How does a small helical protein hold on to a surface that mixes greasy side chains with charges and exposed backbone? That is the problem posed by this site on a bacterial GTP pyrophosphokinase, where a short helix, strands and loops set phenylalanines and isoleucines beside lysine and aspartate. Burying nonpolar surface generally pays, while burying a polar group without a partner has a cost.

The target sequence: MRIDFFKNHIFAFTPKGDIIDFPEEATPVDFAYAIHSEVGNRTMGAKADGNIVPLNYNIKNGQVIEILTSKENKKPSRDWLRFVKTSLAKSHIKKAIKESGLA

The starting binder, 92 residues long: SKAARIYRRVLNRRLRTASRLKNLLEEIEENGDEELSEEEAEKLKRRLYKIYAQLWNLAAEKSDYFTERQAKRVIRVLKDVARLIKKIVRAQ

Predicted starting complex, target first:
Amino acid sequence: MRIDFFKNHIFAFTPKGDIIDFPEEATPVDFAYAIHSEVGNRTMGAKADGNIVPLNYNIKNGQVIEILTSKENKKPSRDWLRFVKTSLAKSHIKKAIKESGLA
Amino acid sequence: SKAARIYRRVLNRRLRTASRLKNLLEEIEENGDEELSEEEAEKLKRRLYKIYAQLWNLAAEKSDYFTERQAKRVIRVLKDVARLIKKIVRAQ
């Protein structure tokens, strides 16, 4: 890791206090998949510092991000691929969409 | 430059604060007779968050003023602080 990393990356907290870092412009969907693939897949909404935000919201440095999940198995939206920033989120979304299309 | 001396001094102070918190946690772990209360753990966690954010923001905004040695140390210390936070979070 080089020091320039911090110029184009952000970090955010979970409500429990874990720290996760991302490229700039990362979204709550990116955050959700960083926690766990099932959290990502079940994402219904998000809060940033206690305020409801859209799923394409760009997380600001140092925010507390809470992911609101469905209790039911929920499938990610294909539209999420238009705004997620991380390869992890992209990979999981594509996989979940492919599996649902085969089912 | 004068700005470089100021920000290097600020950085060194922040790095010392991080080291003191790390040493405190190591001493607590070595003393098996005492566990952190929930309140004490929360206070320590908040201090670690604060120093993490201060170092991150300094690296993001002022790293052009760091020496090569300081840049390497900041990266190492941020990783250490993140690990310490995870330890506290997982113990709760």

Every structure here, and every verdict on whether binding rises or falls, is computed rather than measured. The binder faces the target with helices 2 and 3. All mutations are in the binder, and each candidate is built from and compared with the running best, initially the starting design.

## Candidate 1

Q: F66, in a binder loop, rests on target I3, while K86 on helix 3 only grazes target D18. How do F66Y and K86E affect binding?

A: Unfavourably: predicted binding suffers badly, and no reliable bound arrangement emerges. Glutamate may repel target D18, or the added hydroxyl may suit target I3 poorly.

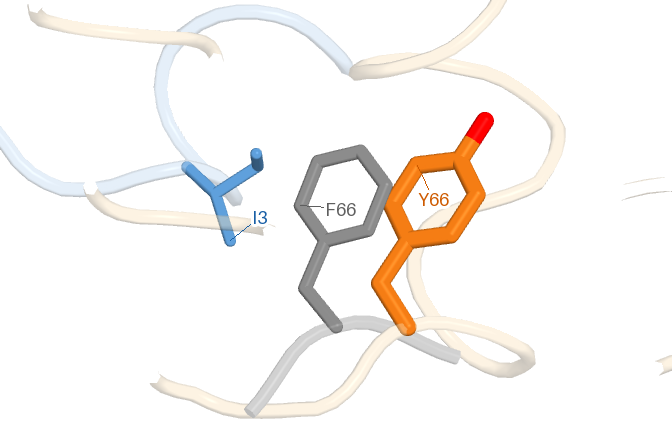
F66Y beside target I3, with the old side chain gray, the new one orange and target residues blue, as in all the close-ups. Only one of the repeated predictions is pictured each time, with dashes for its possible hydrogen bonds; a bond that most other predictions lack is treated as absent in the text.

## Candidate 2

Q: Y49 on helix 2 lies against target F13 and G17, hydrogen-bonding to the latter's backbone. I75 on helix 3 touches target M1, R2, I3 and F6. I'm tempted to drop Y49D with I75Y. Would I miss a better binder?

A: No, predicted binding declines steeply. D49 keeps only target F13. Y75 meets target M1, F5 and F6, and both it and binder F66 lose target I3. Aspartate may be too short for the hydrogen bond, and tyrosine too bulky for its space.

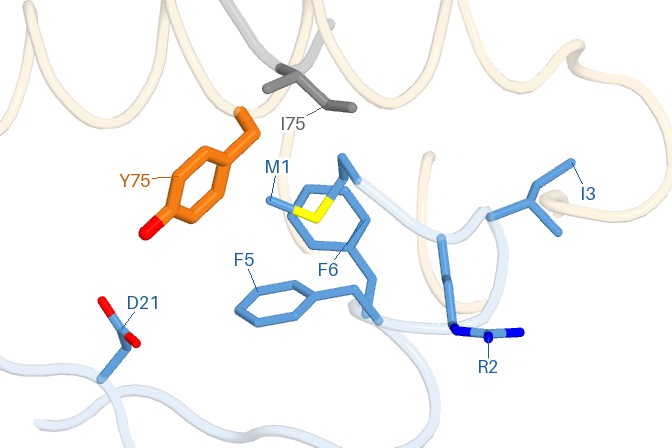
I75Y with target M1, R2, I3, F5, F6 and D21.

## Candidate 3

Q: On helix 2, Y52 covers target F11 and I19, and A60 meets target F6. Do Y52E and A60V raise binding?

A: They don't; they are predicted to lower it greatly, leaving no trustworthy complex. A carboxylate is probably unwelcome on that greasy patch, and valine may crowd target F6.

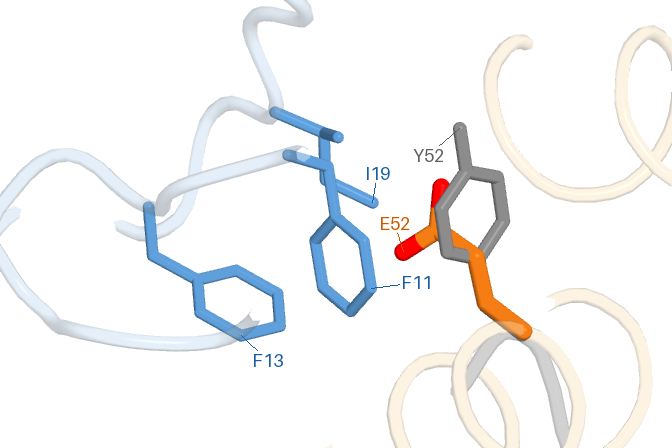
Y52E, laid onto the earlier design's pose, with target F11, F13 and I19.

## Candidate 4

Q: K45 on helix 2 hydrogen-bonds to the backbone of target K16, as Y49 does to that of target G17. What is the effect of K45Y with Y49F?

A: Modelled binding is far weaker, with no dependable placement. Phenylalanine lacks the bonding hydroxyl, and tyrosine may fit poorly where a flexible lysine lay.

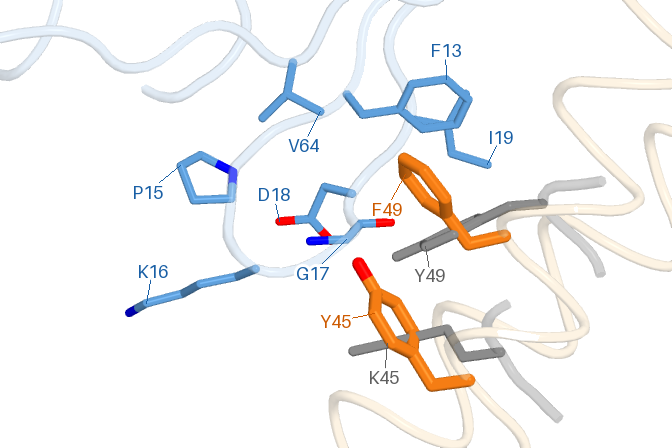
Y49F and K45Y with target F13, P15, K16, G17, D18, I19 and V64.

## Candidate 5

Q: L25 on helix 1 has no lasting target contact, while K45 bonds to the backbone of target K16. Would discarding L25V with K45Q cost us a better binder?

A: Yes, keep it; it is predicted to bind better and becomes the running best. Neither new residue steadily touches the target. Binder Y49 trades target G17, hydrogen bond included, for target V64, and binder V89 also leaves G17. Meanwhile binder Y52 gains target F13, and binder A53 gains target F11. A shift toward the aromatic patch may help, but neither mutation can be credited alone.

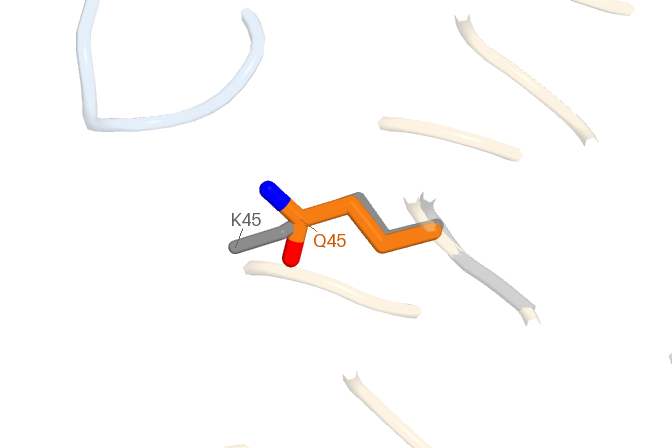
K45Q, with the old binder laid onto the new pose and no target residue close enough to be drawn.

## Candidate 6

Q: Y52 now spans target F11, F13 and I19, and L78 on helix 3 touches target F6. Do Y52L and L78I improve binding?

A: No, computed binding falls sharply. L52 loses target I19, while I78 keeps target F6. Binder A53 leaves target F11, and binder V89 regains target G17. Leucine probably covers the strands less fully than a ring does.

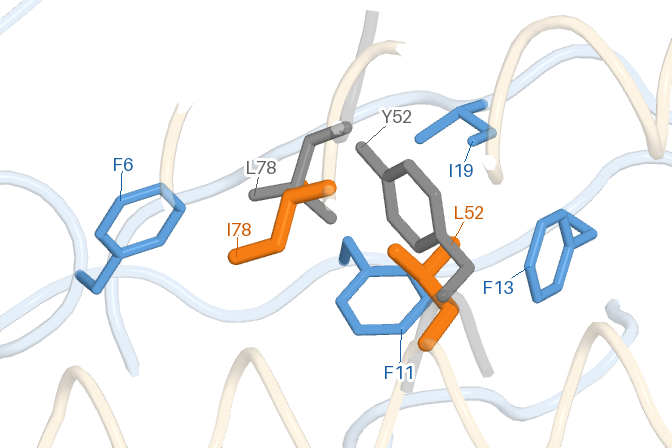
Y52L and L78I with target F6, F11, F13 and I19.

## Candidate 7

Q: S63 on helix 2 sits against target I3, and L78 against target F6. How would you characterise S63R with L78G?

A: As very unfavourable in the prediction, which finds no convincing docking. Glycine removes packing and tends to weaken helices, while arginine may bring unwanted bulk and charge near target K7.

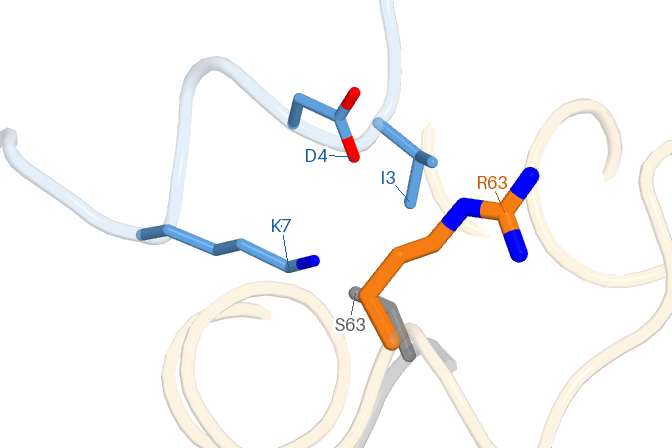
S63R, laid onto the earlier design's pose, with target I3, D4 and K7.

## Candidate 8

Q: A60 touches target F6, and I75 currently touches target I3 and F6. If I skip A60D with I75R, do I overlook a better binder?

A: No, skip it; expected binding collapses, and the complex is uncertain. Both mutations put charge against hydrophobic side chains, probably at a high cost in lost hydration.

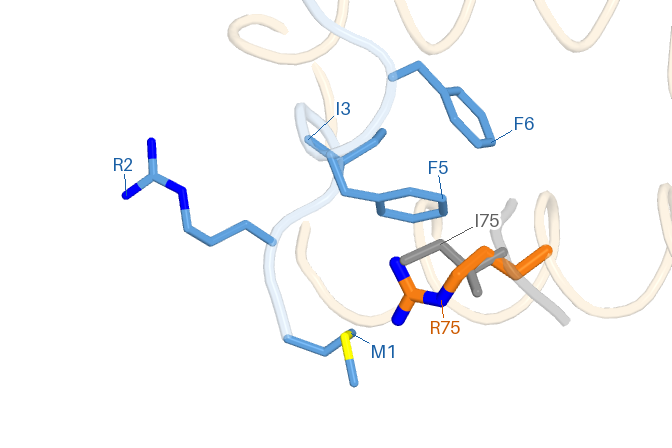
I75R with target M1, R2, I3, F5 and F6.

## Candidate 9

Q: S63 contacts target I3, and I85 on helix 3 now lies on target F13 and G17. Say whether S63I with I85T raises binding.

A: It doesn't; predicted binding is much lower, with no settled orientation. Isoleucine may overfill serine's place, and threonine offers the target less nonpolar surface.

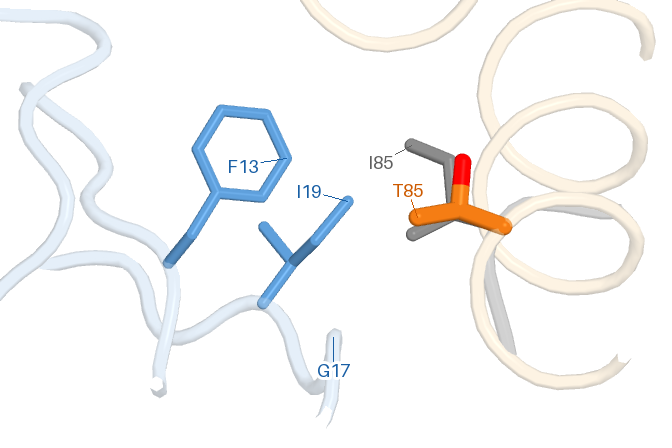
I85T, laid onto the earlier design's pose, with target F13, G17 and I19.

## Candidate 10

Q: Y49 leans on target F13 and V64, and A71 on helix 3 meets target I3. What do Y49Q and A71Q do to binding?

A: The effect is favourable: predicted binding improves, and this becomes the running best. Q49 keeps target F13 and hydrogen-bonds to the backbone of target G17, while Q71 still touches target I3. Binder I85 gains target I19, and binder V89 regains G17. Binder Y52 and I85 leave F13, and binder W56 loses a hydrogen bond to the backbone of target H9. Glutamine plausibly suits position 49 by combining packing with a polar tip, though its share of the gain is unknown.

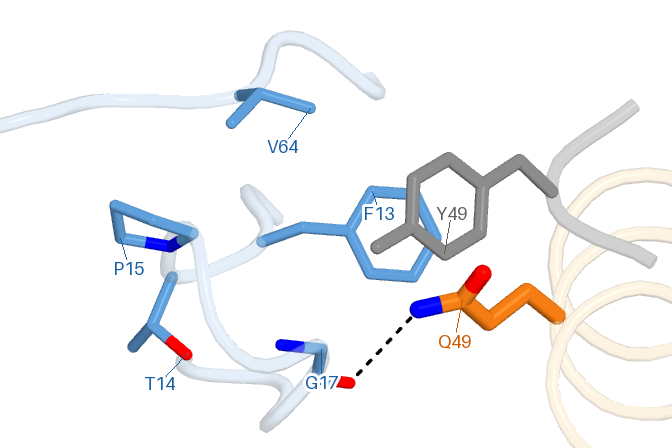
Y49Q with target F13, T14, P15, G17 and V64.

## Candidate 11

Q: Y52 rests on target F11 and I19, and I85 also on I19. I'm inclined to leave out Y52A with I85T. Would that forfeit a better binder?

A: No, modelled binding drops a long way, and no credible complex forms. Shrinking both side chains probably uncovers target I19.

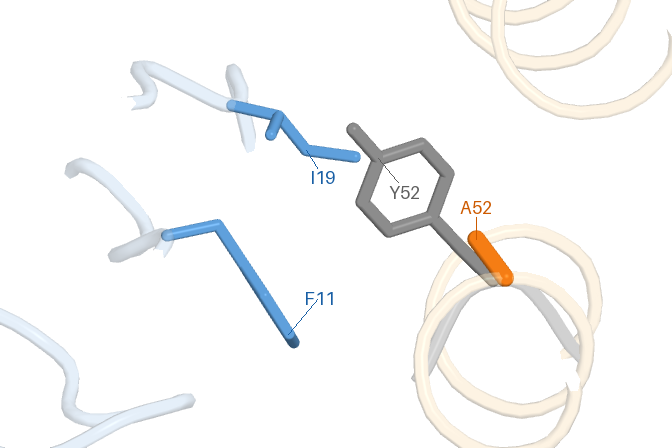
Y52A, laid onto the earlier design's pose, with target F11 and I19.

## Candidate 12

Q: A60 faces target F6, and I75 again reaches target M1, R2, I3 and F6. Does A60I with I75V strengthen binding?

A: It doesn't; the prediction is far worse. I60 still meets target F6, V75 loses only target R2, and binder V74 gains target I3. These small differences explain little, though isoleucine may be too large at position 60.

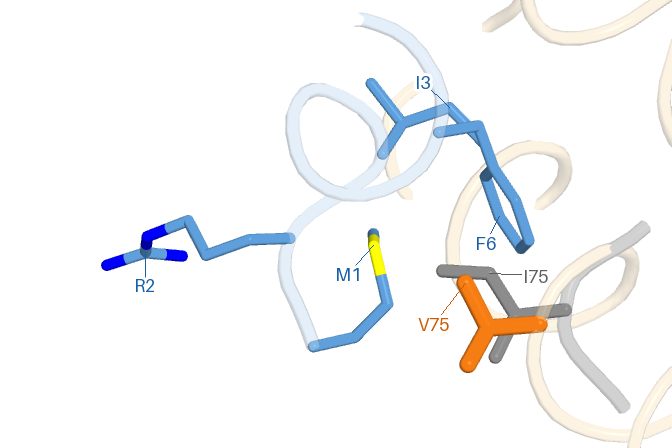
I75V with target M1, R2, I3 and F6.

## Candidate 13

Q: Y52 contacts target F11 and I19, and L78 contacts target F6. Characterise the effect of Y52F with L78F.

A: Unfavourable: computed binding suffers greatly. Both new rings keep the old partners, and F52 adds target F13. Binder W56 regains its bond to the backbone of target H9, and binder V74 gains target I3, while binder I85 loses target I19. The contacts don't account for so large a fall.

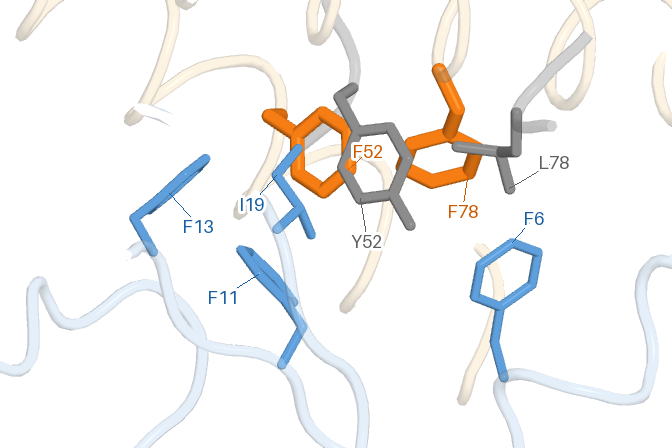
Y52F and L78F with target F6, F11, F13 and I19.

## Candidate 14

Q: Y52 lies over target F11 and I19, and A59 on helix 2 touches target I3 and F6. Would setting aside Y52V with A59M lose a better binder?

A: No, predicted binding declines severely, without a reliable fit. Valine may leave a gap over the strands, while methionine may crowd the target's helix.

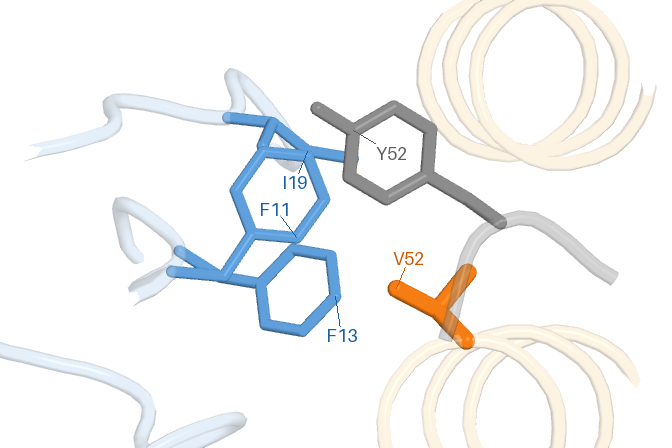
Y52V with target F11, F13 and I19.

## Candidate 15

Q: In the running best, Q45 hydrogen-bonds to the backbone of target K16, and L78 meets target F6. Do Q45N and L78K raise binding?

A: They don't; expected binding is far lower. N45 holds no lasting contact, perhaps because it is shorter. K78 still touches target F6, but probably brings charge into greasy surroundings.

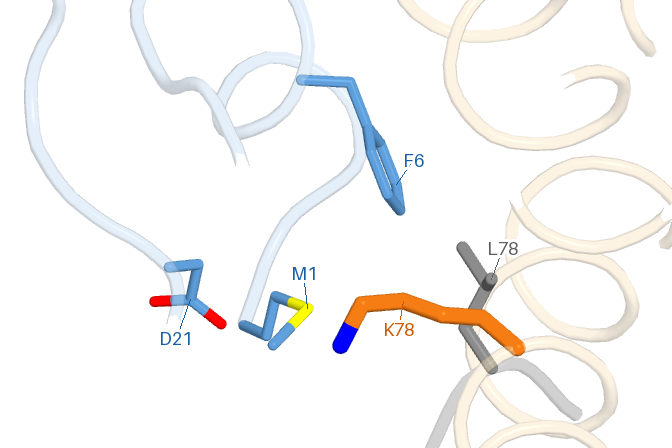
L78K with target M1, F6 and D21.

## Candidate 16

Q: Q45 bonds to the backbone of target K16, and V74 on helix 3 just brushes target I3. How does binding respond to Q45D with V74T?

A: Very poorly, by prediction, and the binder finds no definite seat. Aspartate is short and cannot donate a hydrogen bond to a backbone carbonyl, while threonine may weaken helix 3.

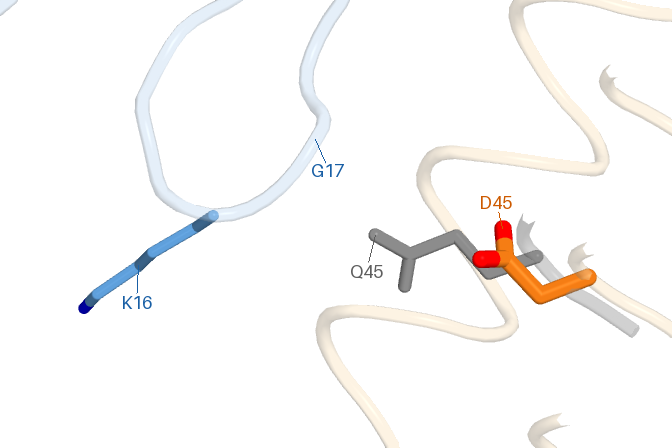
Q45D with target K16 and G17.

## Candidate 17

Q: A60 sits against target F6, and K86 scarcely reaches target D18. Suppose I drop A60L with K86Y. Do I miss a better binder?

A: No, drop it; modelled binding is much weaker, and its geometry is unresolved. Valine, aspartate, isoleucine and now leucine at position 60 all accompany large losses, suggesting little room there, although each comes with a second mutation.

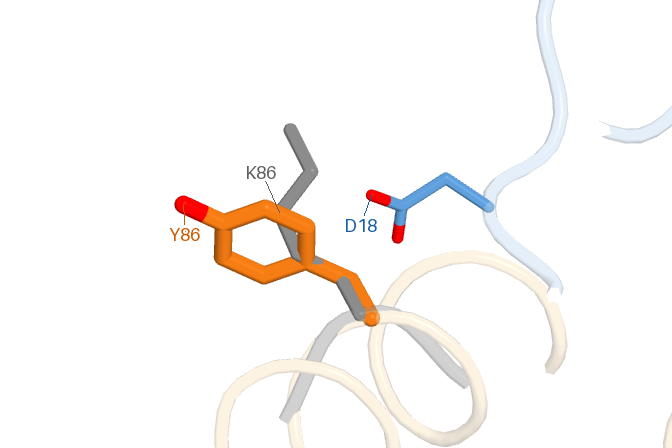
K86Y, laid onto the earlier design's pose, with target D18.

## Candidate 18

Q: Q45 bonds to the backbone of target K16, and A53 on helix 2 only skims target F11. Say whether Q45K with A53M raises binding.

A: It does in the prediction, and this becomes the running best. The restored K45 keeps the hydrogen bond, and M53 settles against target F11 and F13. Flexible, nonpolar methionine plausibly fills space that alanine leaves empty, although lysine may contribute too.

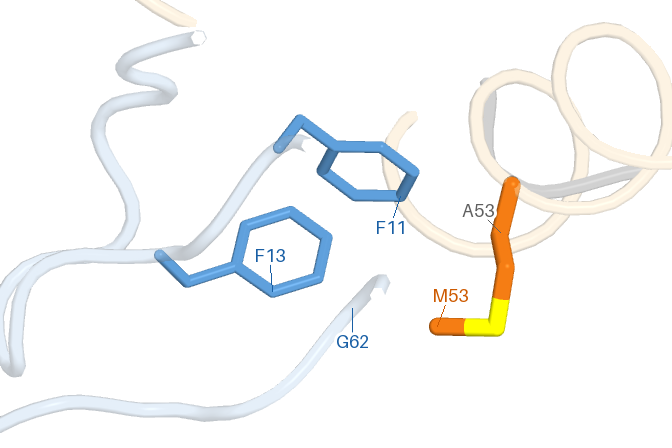
A53M with target F11, F13 and G62.

## Candidate 19

Q: S63 touches target I3, and I75 touches target M1, R2, I3 and F6. What effect do S63D and I75F have?

A: A strongly unfavourable one on predicted binding. D63 gains a backbone hydrogen bond with target R2 and a salt bridge to target K7, but approaches the like charge of target D4. F75 touches only target F5 and F6. Binder D64 loses its salt bridge to K7, binder N57 its hydrogen bond to target N61, and binder Q71 its contact with target I3. The new polar contacts apparently cannot repay these losses.

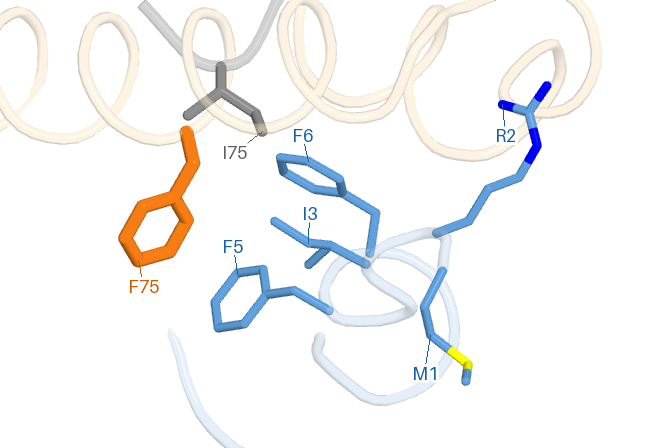
I75F with target M1, R2, I3, F5 and F6.

## What this target wants

The best design overall is candidate 18, which carries L25V, Y49Q, A53M and A71Q, with position 45 back to lysine. It is predicted to bind far better than the start, and its interface is modelled with confidence.

Its sequence: SKAARIYRRVLNRRLRTASRLKNLVEEIEENGDEELSEEEAEKLKRRLQKIYMQLWNLAAEKSDYFTERQQKRVIRVLKDVARLIKKIVRAQ

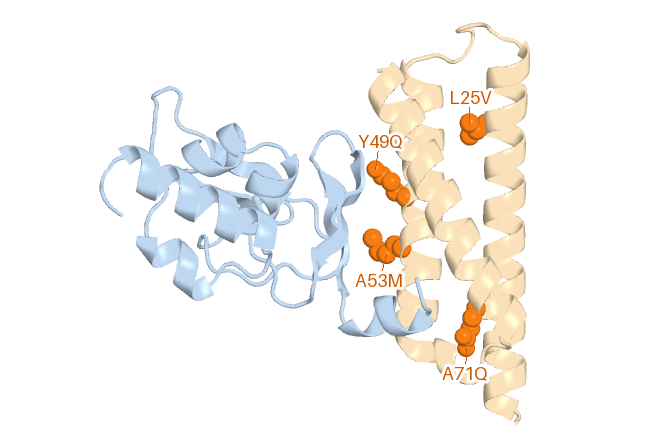
The whole final complex, with the target pale blue, the binder pale orange and side chains that differ from the start as orange spheres.

The predictions favour a hydrophobic centre with polar edges, though paired mutations make each position's preference an inference. Binder W56, never mutated, lies across target F5, F6, H9, I10, F11 and D21. Beside it, the favoured residues are tyrosine at 52, methionine at 53 and isoleucine at 85, together covering target F11, F13 and I19.

Around target I3 and F6, the predictions favour small binder residues at 59, 60 and 63, with aliphatic I75 and L78 alongside and room for glutamine at 71. At the edges, long polar side chains, lysine or glutamine at 45 and glutamine at 49, reach the backbone of target K16 and G17. Binder N57 pairs with target N61, and binder D64 with target K7.

The changes to avoid, on these predictions, are added bulk at 59, 60 or 63, aromatic rings or charges at 75 or 78, shorter polar residues at 45 or 49, and trimming Y52 or I85.